# Substitutions in a minibinder against a bacterial DUF3052 domain-containing protein

Target, a bacterial DUF3052 domain-containing protein: MSAIFKKLNLKHESAVLVLNAPASFEPELAALAGPQILRRLDEANSPEFVLAFVTRLTEVEALSAQLLGRLEGDAKLWFAYPKQSSKRLSCDFHRDTGWQALAAAGFESVRMVAIDEDWSALRFRKSAYVKTAKA

Starting binder: SAEEIERRRLERMARDNELEKEYNEIFDKRGATLAIIREKAENAEDYSAELAILKELKEKKAAIFAELRELDRQDEADNELLRQ

Computed backbone of the complex, before any changes:
Amino acid sequence: MSAIFKKLNLKHESAVLVLNAPASFEPELAALAGPQILRRLDEANSPEFVLAFVTRLTEVEALSAQLLGRLEGDAKLWFAYPKQSSKRLSCDFHRDTGWQALAAAGFESVRMVAIDEDWSALRFRKSAYVKTAKA
Amino acid sequence: SAEEIERRRLERMARDNELEKEYNEIFDKRGATLAIIREKAENAEDYSAELAILKELKEKKAAIFAELRELDRQDEADNELLRQ
Repeated sequence: MSAIFKKLNLKHESAVLVLNAPASFEPELAALAGPQILRRLDEANSPEFVLAFVTRLTEVEALSAQLLGRLEGDAKLWFAYPKQSSKRLSCDFHRDTGWQALAAAGFESVRMVAIDEDWSALRFRKSAYVKTAKA
Repeated sequence: SAEEIERRRLERMARDNELEKEYNEIFDKRGATLAIIREKAENAEDYSAELAILKELKEKKAAIFAELRELDRQDEADNELLRQ
């Protein structure tokens, strides 16, 4: 399994939903063996693992409105966003204030990882699962 | 100089990585603390100390994001210097 997907806690999921992947991430997807790789929301009814790349707050809001209601149980949800140190990418929201739509839907951030020099990612879980999660 | 700016950028990237690890450690301790609360609640035991730990962890998380925000401000300031 790819080192990046190990950091993203991919385990037994039979499919991964990857939204808005940049060209720089396509080699990681090509190297990923095992799960089916889905690229559109309409391909997954209740995805178990989601990785969404976003650069604008409006994208976070739109994806939250379309996606969060489809997540059943304790699905793994990652939002990847540009690092401020990136020389190539910009982000119009800050990593501590850009997630109000997720908070309003009852999600909270639980893990932060670096994907590469341009991208960082935050994992979100429903608060109910965080309050009852094992150590 | 551009060399000084690049050195500062690399130092900030290293600090950002350290803060990422600290953030993840806080989450792990939060999970462990919640497990203790669950066990004590099931045994009708007091868990006031564990609630205080959760409050402290929330404050530490906020401090990490405040430092990350400061690193981001320094990145933008250096990017502005490069544009001059």

All structures and outcomes below are computed, with each effect judged by comparing predicted interfaces, and none is measured.

## Trial 1

L34D places a carboxylate in binder helix 1, where L34 only grazes target V130 and K131. Following this substitution, the target is predicted to be bound about as well as by the parent sequence, which is retained. The variant cannot be placed reliably, but the result suggests that the leucine contributes little here.

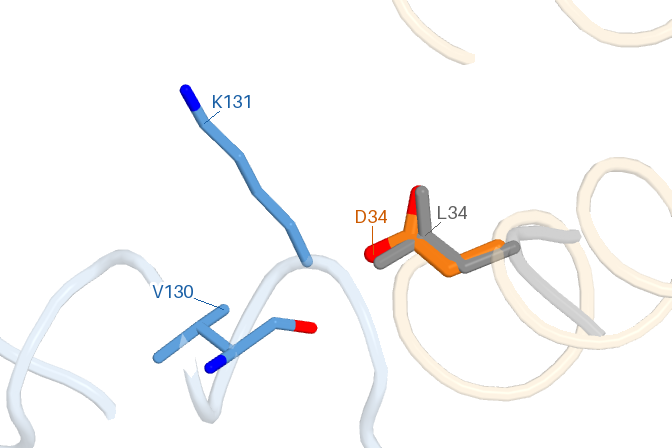
L34D, overlaid on the parent pose near target V130 and K131, with the old side chain gray, the new one orange and target residues blue. The close-ups each come from a single predicted structure, whose polar contacts are dashed; a bond that most other predictions lack is treated as absent in the text.

## Trial 2

Y23E replaces a helix 1 tyrosine that hydrogen-bonds to target S109, including its backbone, and rests against V110, R111 and M112. The modelled complex is less stable, and the substitution is dropped. The position of E23 is uncertain, but a charged group probably suits this partly nonpolar patch poorly.

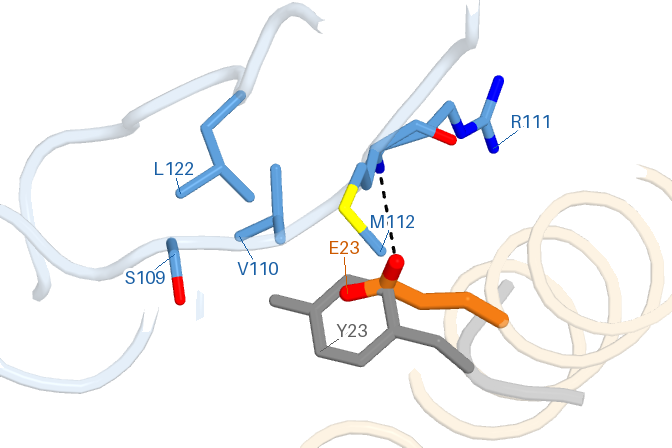
Y23E with target S109, V110, R111, M112 and L122.

## Trial 3

E20D shortens a helix 1 glutamate that lies along target M112, V113 and A114 and hydrogen-bonds to the backbone of the latter two. It is expected to weaken the complex and is not kept. No dependable pose emerges. Aspartate may offer too little nonpolar surface to M112 while still bringing a charge to the strand.

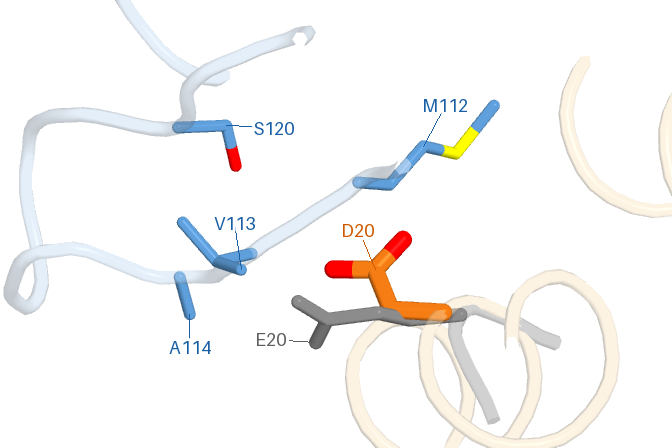
E20D with target M112, V113, A114 and S120.

## Trial 4

N24M and R69N are made together. In helix 1, N24 touches target R111 and hydrogen-bonds to the M112 backbone; in helix 2, R69 forms a salt bridge with target D96. With both included, the binder is predicted to underperform the parent sequence, which stands. The new contacts are unresolved. Methionine cannot match the amide's hydrogen bonding and asparagine cannot form a salt bridge, so either could be responsible.

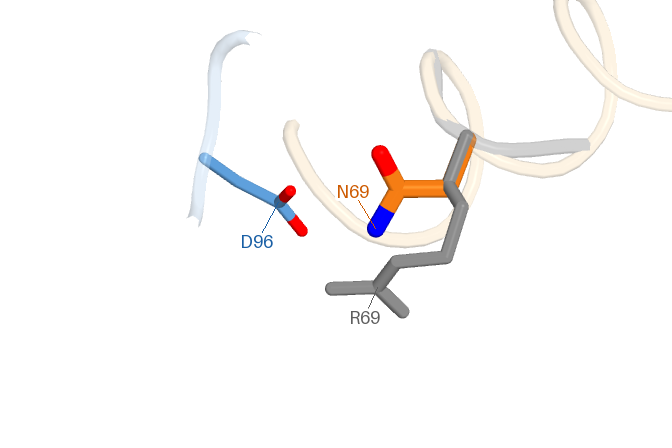
R69N, overlaid on the parent pose beside target D96.

## Trial 5

R69T changes only the binder arginine paired with target D96. The computed complex seems more loosely bound, so R69 stays. Although the variant's pose is uncertain, a short, neutral threonine cannot reproduce the salt bridge, which suggests that this pairing matters.

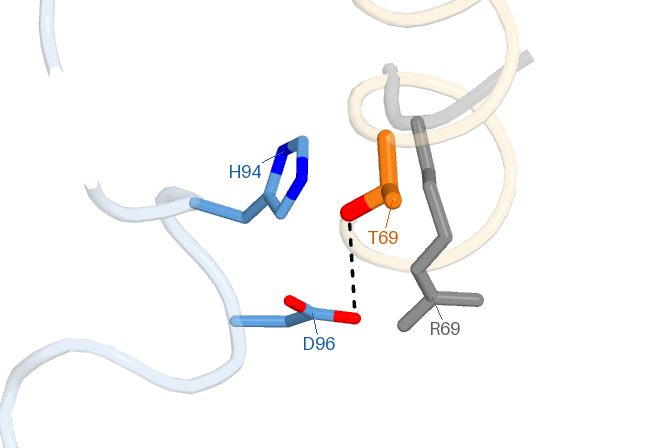
R69T with target H94 and D96.

## Trial 6

N24L and R69K alter the binder residues that engage the target's M112 backbone and D96, respectively. For this variant, the predicted strength of binding shrinks, and neither substitution is kept. There is no reliable structure, and the two effects cannot be separated. Leucine has no side-chain hydrogen-bonding group, while lysine keeps the charge but may reach D96 less well.

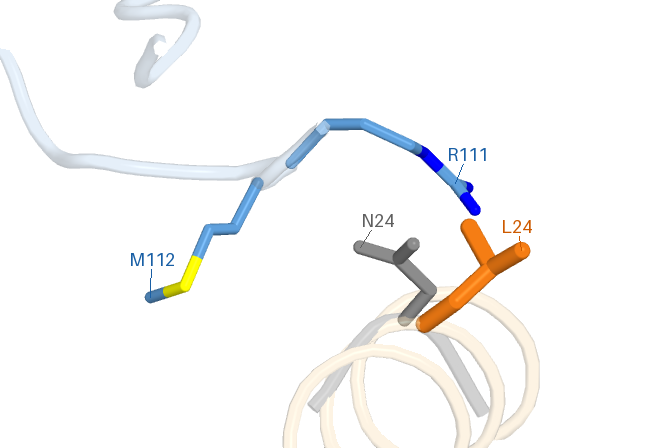
N24L, overlaid on the parent pose beside target R111 and M112.

## Trial 7

N24S puts a smaller polar residue where the binder asparagine meets target R111 and the M112 backbone. The target is expected to be bound about as well as by the parent sequence, which remains in place. S24 preserves both contacts, so a small hydrogen-bonding side chain appears sufficient. Nearby, binder E20 trades its hydrogen bond to the target V113 backbone for one to S120 and a salt bridge with R95.

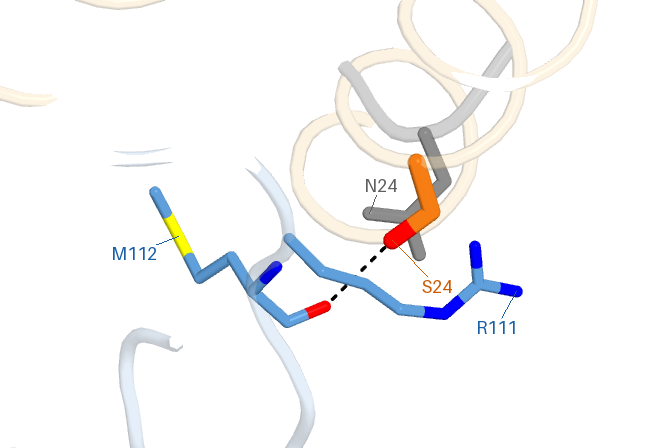
N24S with target R111 and M112.

## Trial 8

R9K alters a helix 1 arginine that lies against target K87 despite their like charges. The predicted complex is less stable, and R9 is retained. The variant has no trustworthy pose, and the known contacts do not explain the loss, since both side chains are positive.

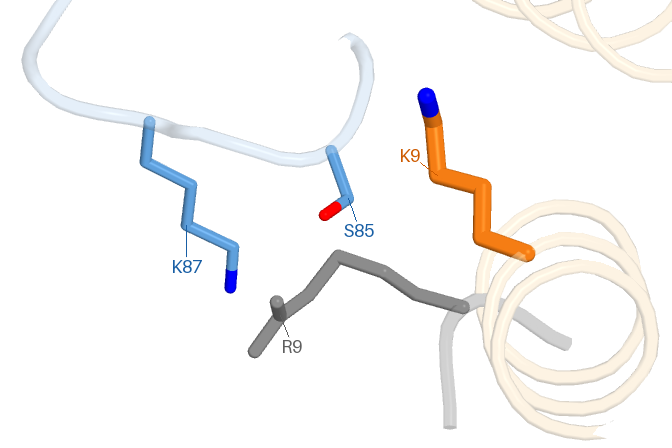
R9K with target S85 and K87.

## Trial 9

L68F and N79K both fall in helix 2, where L68 sits against target R95 and M112 and N79 just brushes Q84. Together they are expected to strengthen the complex greatly, and the variant becomes the parent sequence.

F68 keeps the leucine's partners, and K79 hydrogen-bonds to the backbone of target Q84 and S86, while binder E20 loses its bond to the V113 backbone. The ring may fill the space beside R95 and M112 more fully, and the long lysine can probably reach loop carbonyls that asparagine cannot. This trial does not divide the gain between them.

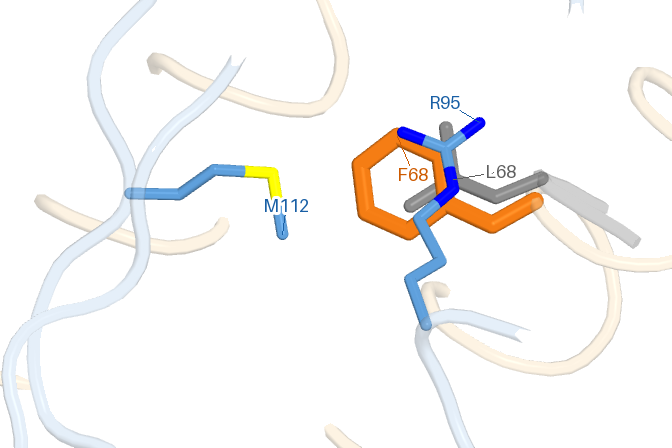
L68F with target R95 and M112.

## Trial 10

F27W enlarges a helix 1 ring that contacts target V110 and R125. In predicted binding, the variant tracks the parent sequence closely, and it is not adopted. W27 keeps both partners and also reaches target V130, so phenylalanine apparently already supplies most of the useful packing.

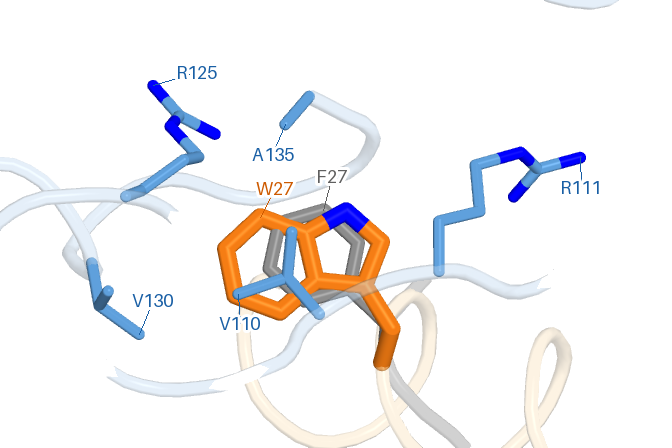
F27W with target V110, R111, R125, V130 and A135.

## Trial 11

E20I replaces the binder glutamate that now touches target M112 and V113 and hydrogen-bonds to the A114 backbone. The modelled complex seems more tightly bound, and E20I joins the parent sequence.

I20 contacts only M112. A nonpolar side chain probably covers the methionine without the cost of stripping water from a carboxylate, outweighing the lost hydrogen bond. This reading also fits the poorer prediction for aspartate.

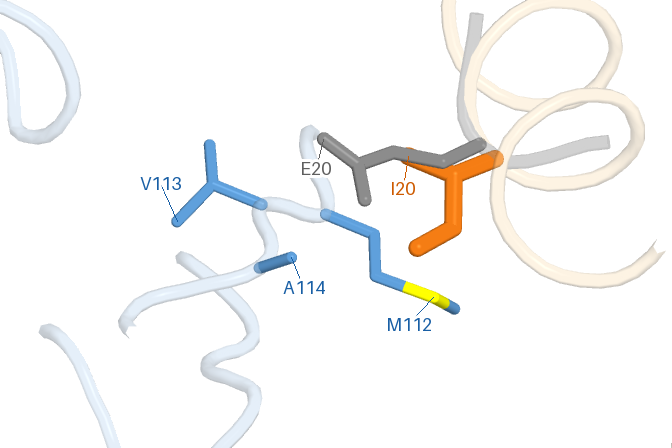
E20I with target M112, V113 and A114.

## Trial 12

F68W enlarges the binder ring that rests on target R95 and M112. The computed strength of binding persists at about the same level, and F68 stays. W68 has the same partners. Elsewhere, binder R30 gains a hydrogen bond to target T132 and binder L34 settles against T132 and A133, but binder F65 leaves M112. These shifts may offset one another.

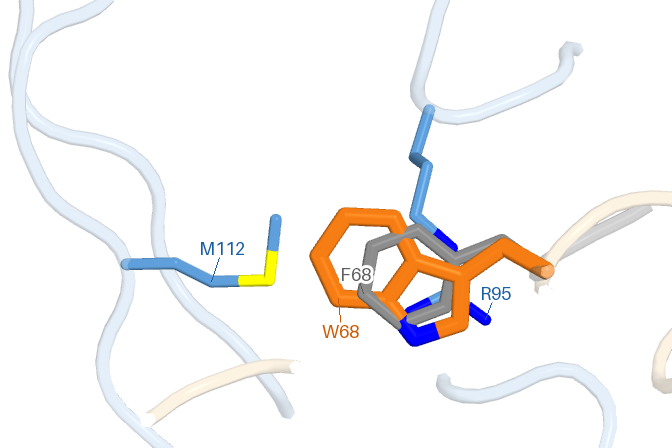
F68W with target R95 and M112.

## Trial 13

K79Y replaces the helix 2 lysine that hydrogen-bonds to the backbone of target Q84 and S86. The target is predicted to be bound worse than by the parent sequence, so K79 is kept. Y79 makes no lasting contact with the target, suggesting that a flexible chain ending in an amine suits this loop better than a rigid ring.

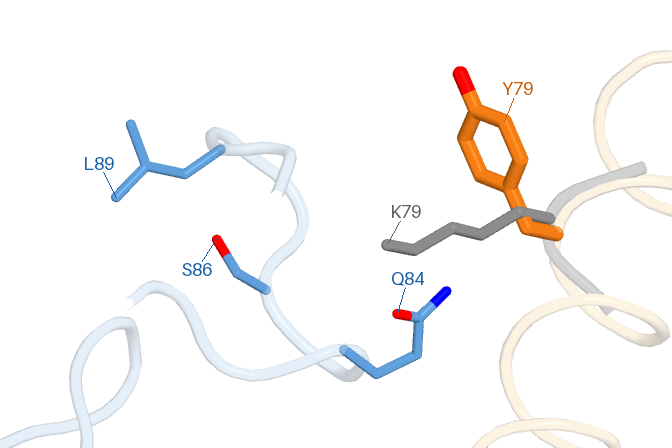
K79Y with target Q84, S86 and L89.

## Trial 14

D16I and F68L change two neighbours of target R95: D16 in helix 1 forms a salt bridge with it, and F68 lies against it and M112. The modelled complex is far less stable, and both substitutions are discarded. The variant cannot be positioned with confidence. Removing a countercharge and an aromatic face together may leave R95 poorly accommodated, though the share of each is unknown.

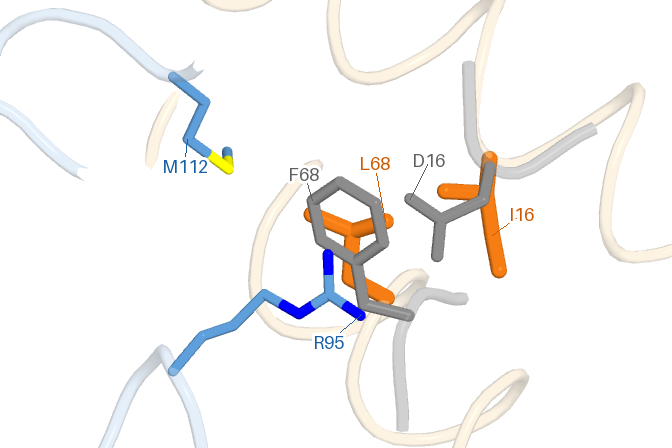
F68L and D16I with target R95 and M112.

## Trial 15

Y23L removes the binder tyrosine that hydrogen-bonds to target S109 and leans on R111 and M112. It is expected to strengthen the complex and is carried into the parent sequence.

L23 touches only M112, but binder F27 gains contact with target S109 and R111, and binder L34 with K131. The smaller side chain may let helix 1 settle more closely. Taken with Y23E, this suggests that nonpolar character matters more here than hydrogen bonding.

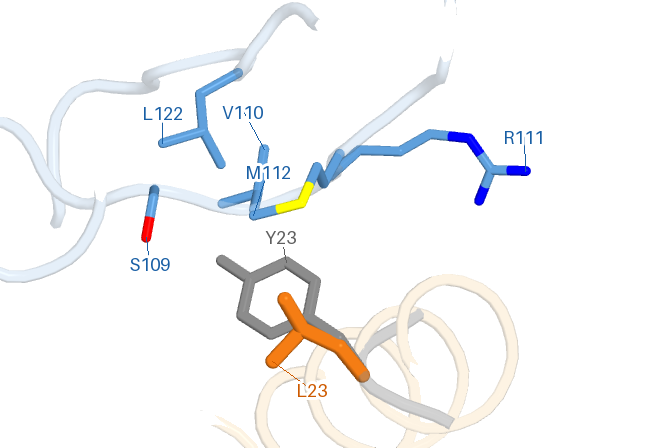
Y23L with target S109, V110, R111, M112 and L122.

## Trial 16

G31L and E39M both lie in helix 1, where G31 scarcely reaches target V130 and A133 and E39 has no consistent partner. With both included, the binder is predicted to perform much like the parent sequence, which is retained. L31 meets V130, while M39 remains unengaged. Binder R38 gains contact with target T132 and binder A35 loses A133, so packing at this edge seems merely redistributed.

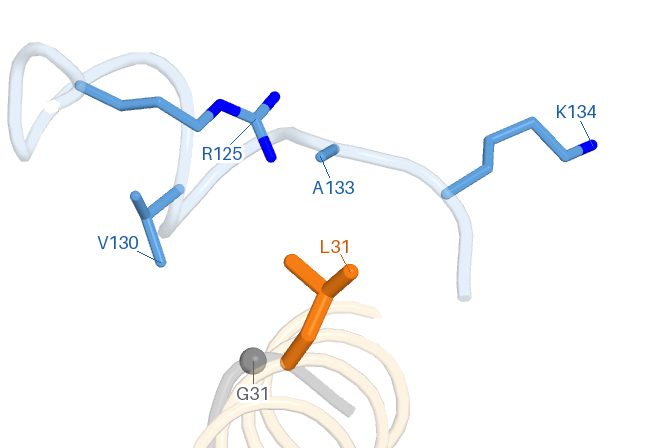
G31L with target R125, V130, A133 and K134.

## Trial 17

L23M and F68D change two binder residues that cover target M112, with F68 also touching R95. The computed complex seems more loosely bound, and neither is kept.

M23 has no stable target contact, and D68 forms a salt bridge with R95. Binder D72 loses its own bridge to R95 and hydrogen-bonds to target H94, while binder F65 leaves M112 and binder R9 loses a salt bridge with target E117. Uncovering M112 is a plausible cause, to which either substitution could contribute.

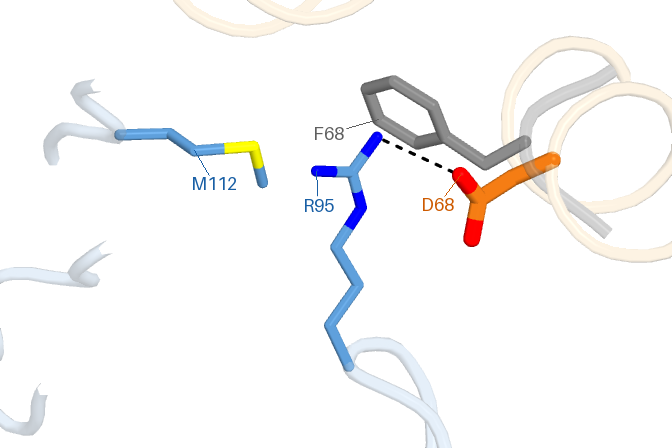
F68D with target R95 and M112.

## Trial 18

N24E introduces a charge where the binder asparagine touches target R111 and hydrogen-bonds to the M112 backbone. The predicted strength of binding shrinks sharply, and N24 stays.

E24 remains against R111 and forms a salt bridge with it, but the backbone hydrogen bond disappears, as does the bridge from binder R9 to target E117. Since serine keeps that hydrogen bond and is tolerated, the bond appears more valuable than the new ion pair.

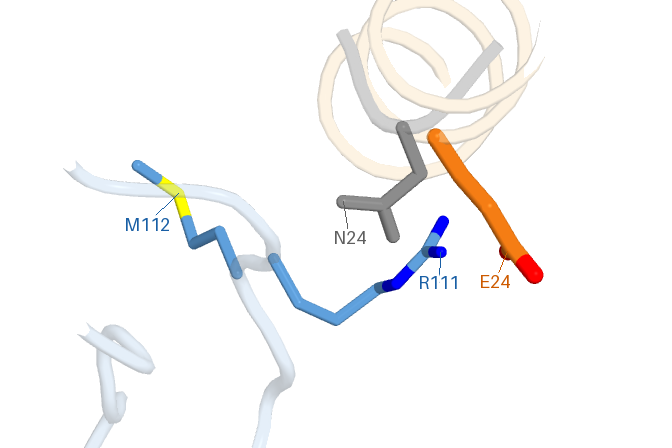
N24E with target R111 and M112.

## Final design and interface preferences

The best design carries E20I, Y23L, L68F and N79K. It is predicted to bind far better than the starting binder, and its interface is modelled with confidence.

Final binder: SAEEIERRRLERMARDNELIKELNEIFDKRGATLAIIREKAENAEDYSAELAILKELKEKKAAIFAEFRELDRQDEADKELLRQ

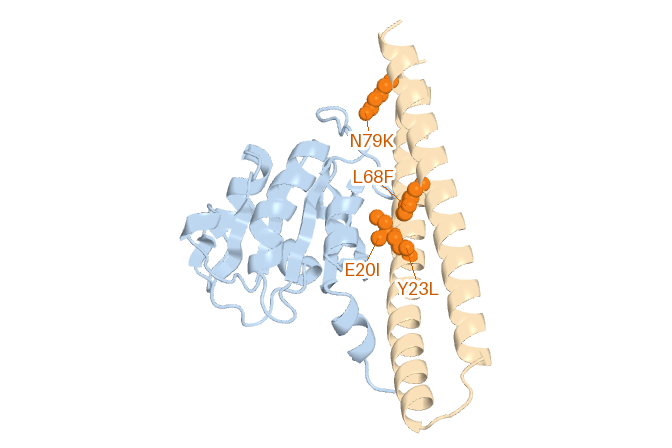
The final complex, with the target pale blue, the binder pale orange and the side chains from E20I, Y23L, L68F and N79K as orange spheres.

The predictions favor a nonpolar cluster around target M112, with aliphatic residues at binder positions 20 and 23 and aromatic rings at 65 and 68. Binder F27 extends this packing along target S109 to R111. Position 24 is best served by a small, neutral side chain, asparagine or serine, that hydrogen-bonds to the M112 backbone.

Around this core, the favored design pairs binder D16 and D72 with target R95 and binder R69 with target D96. It keeps arginine at position 9, near target S85 and E117, and lysine at 79 to reach the backbone of Q84 and S86.

The predictions disfavor acidic residues at 20, 23 and 24, and probably at 68, even where a new salt bridge forms. They also argue against lysine at 9, a short neutral residue at 69 and tyrosine at 79. Added bulk at 27 or 31, or a ring larger than phenylalanine at 68, brings no clear predicted benefit.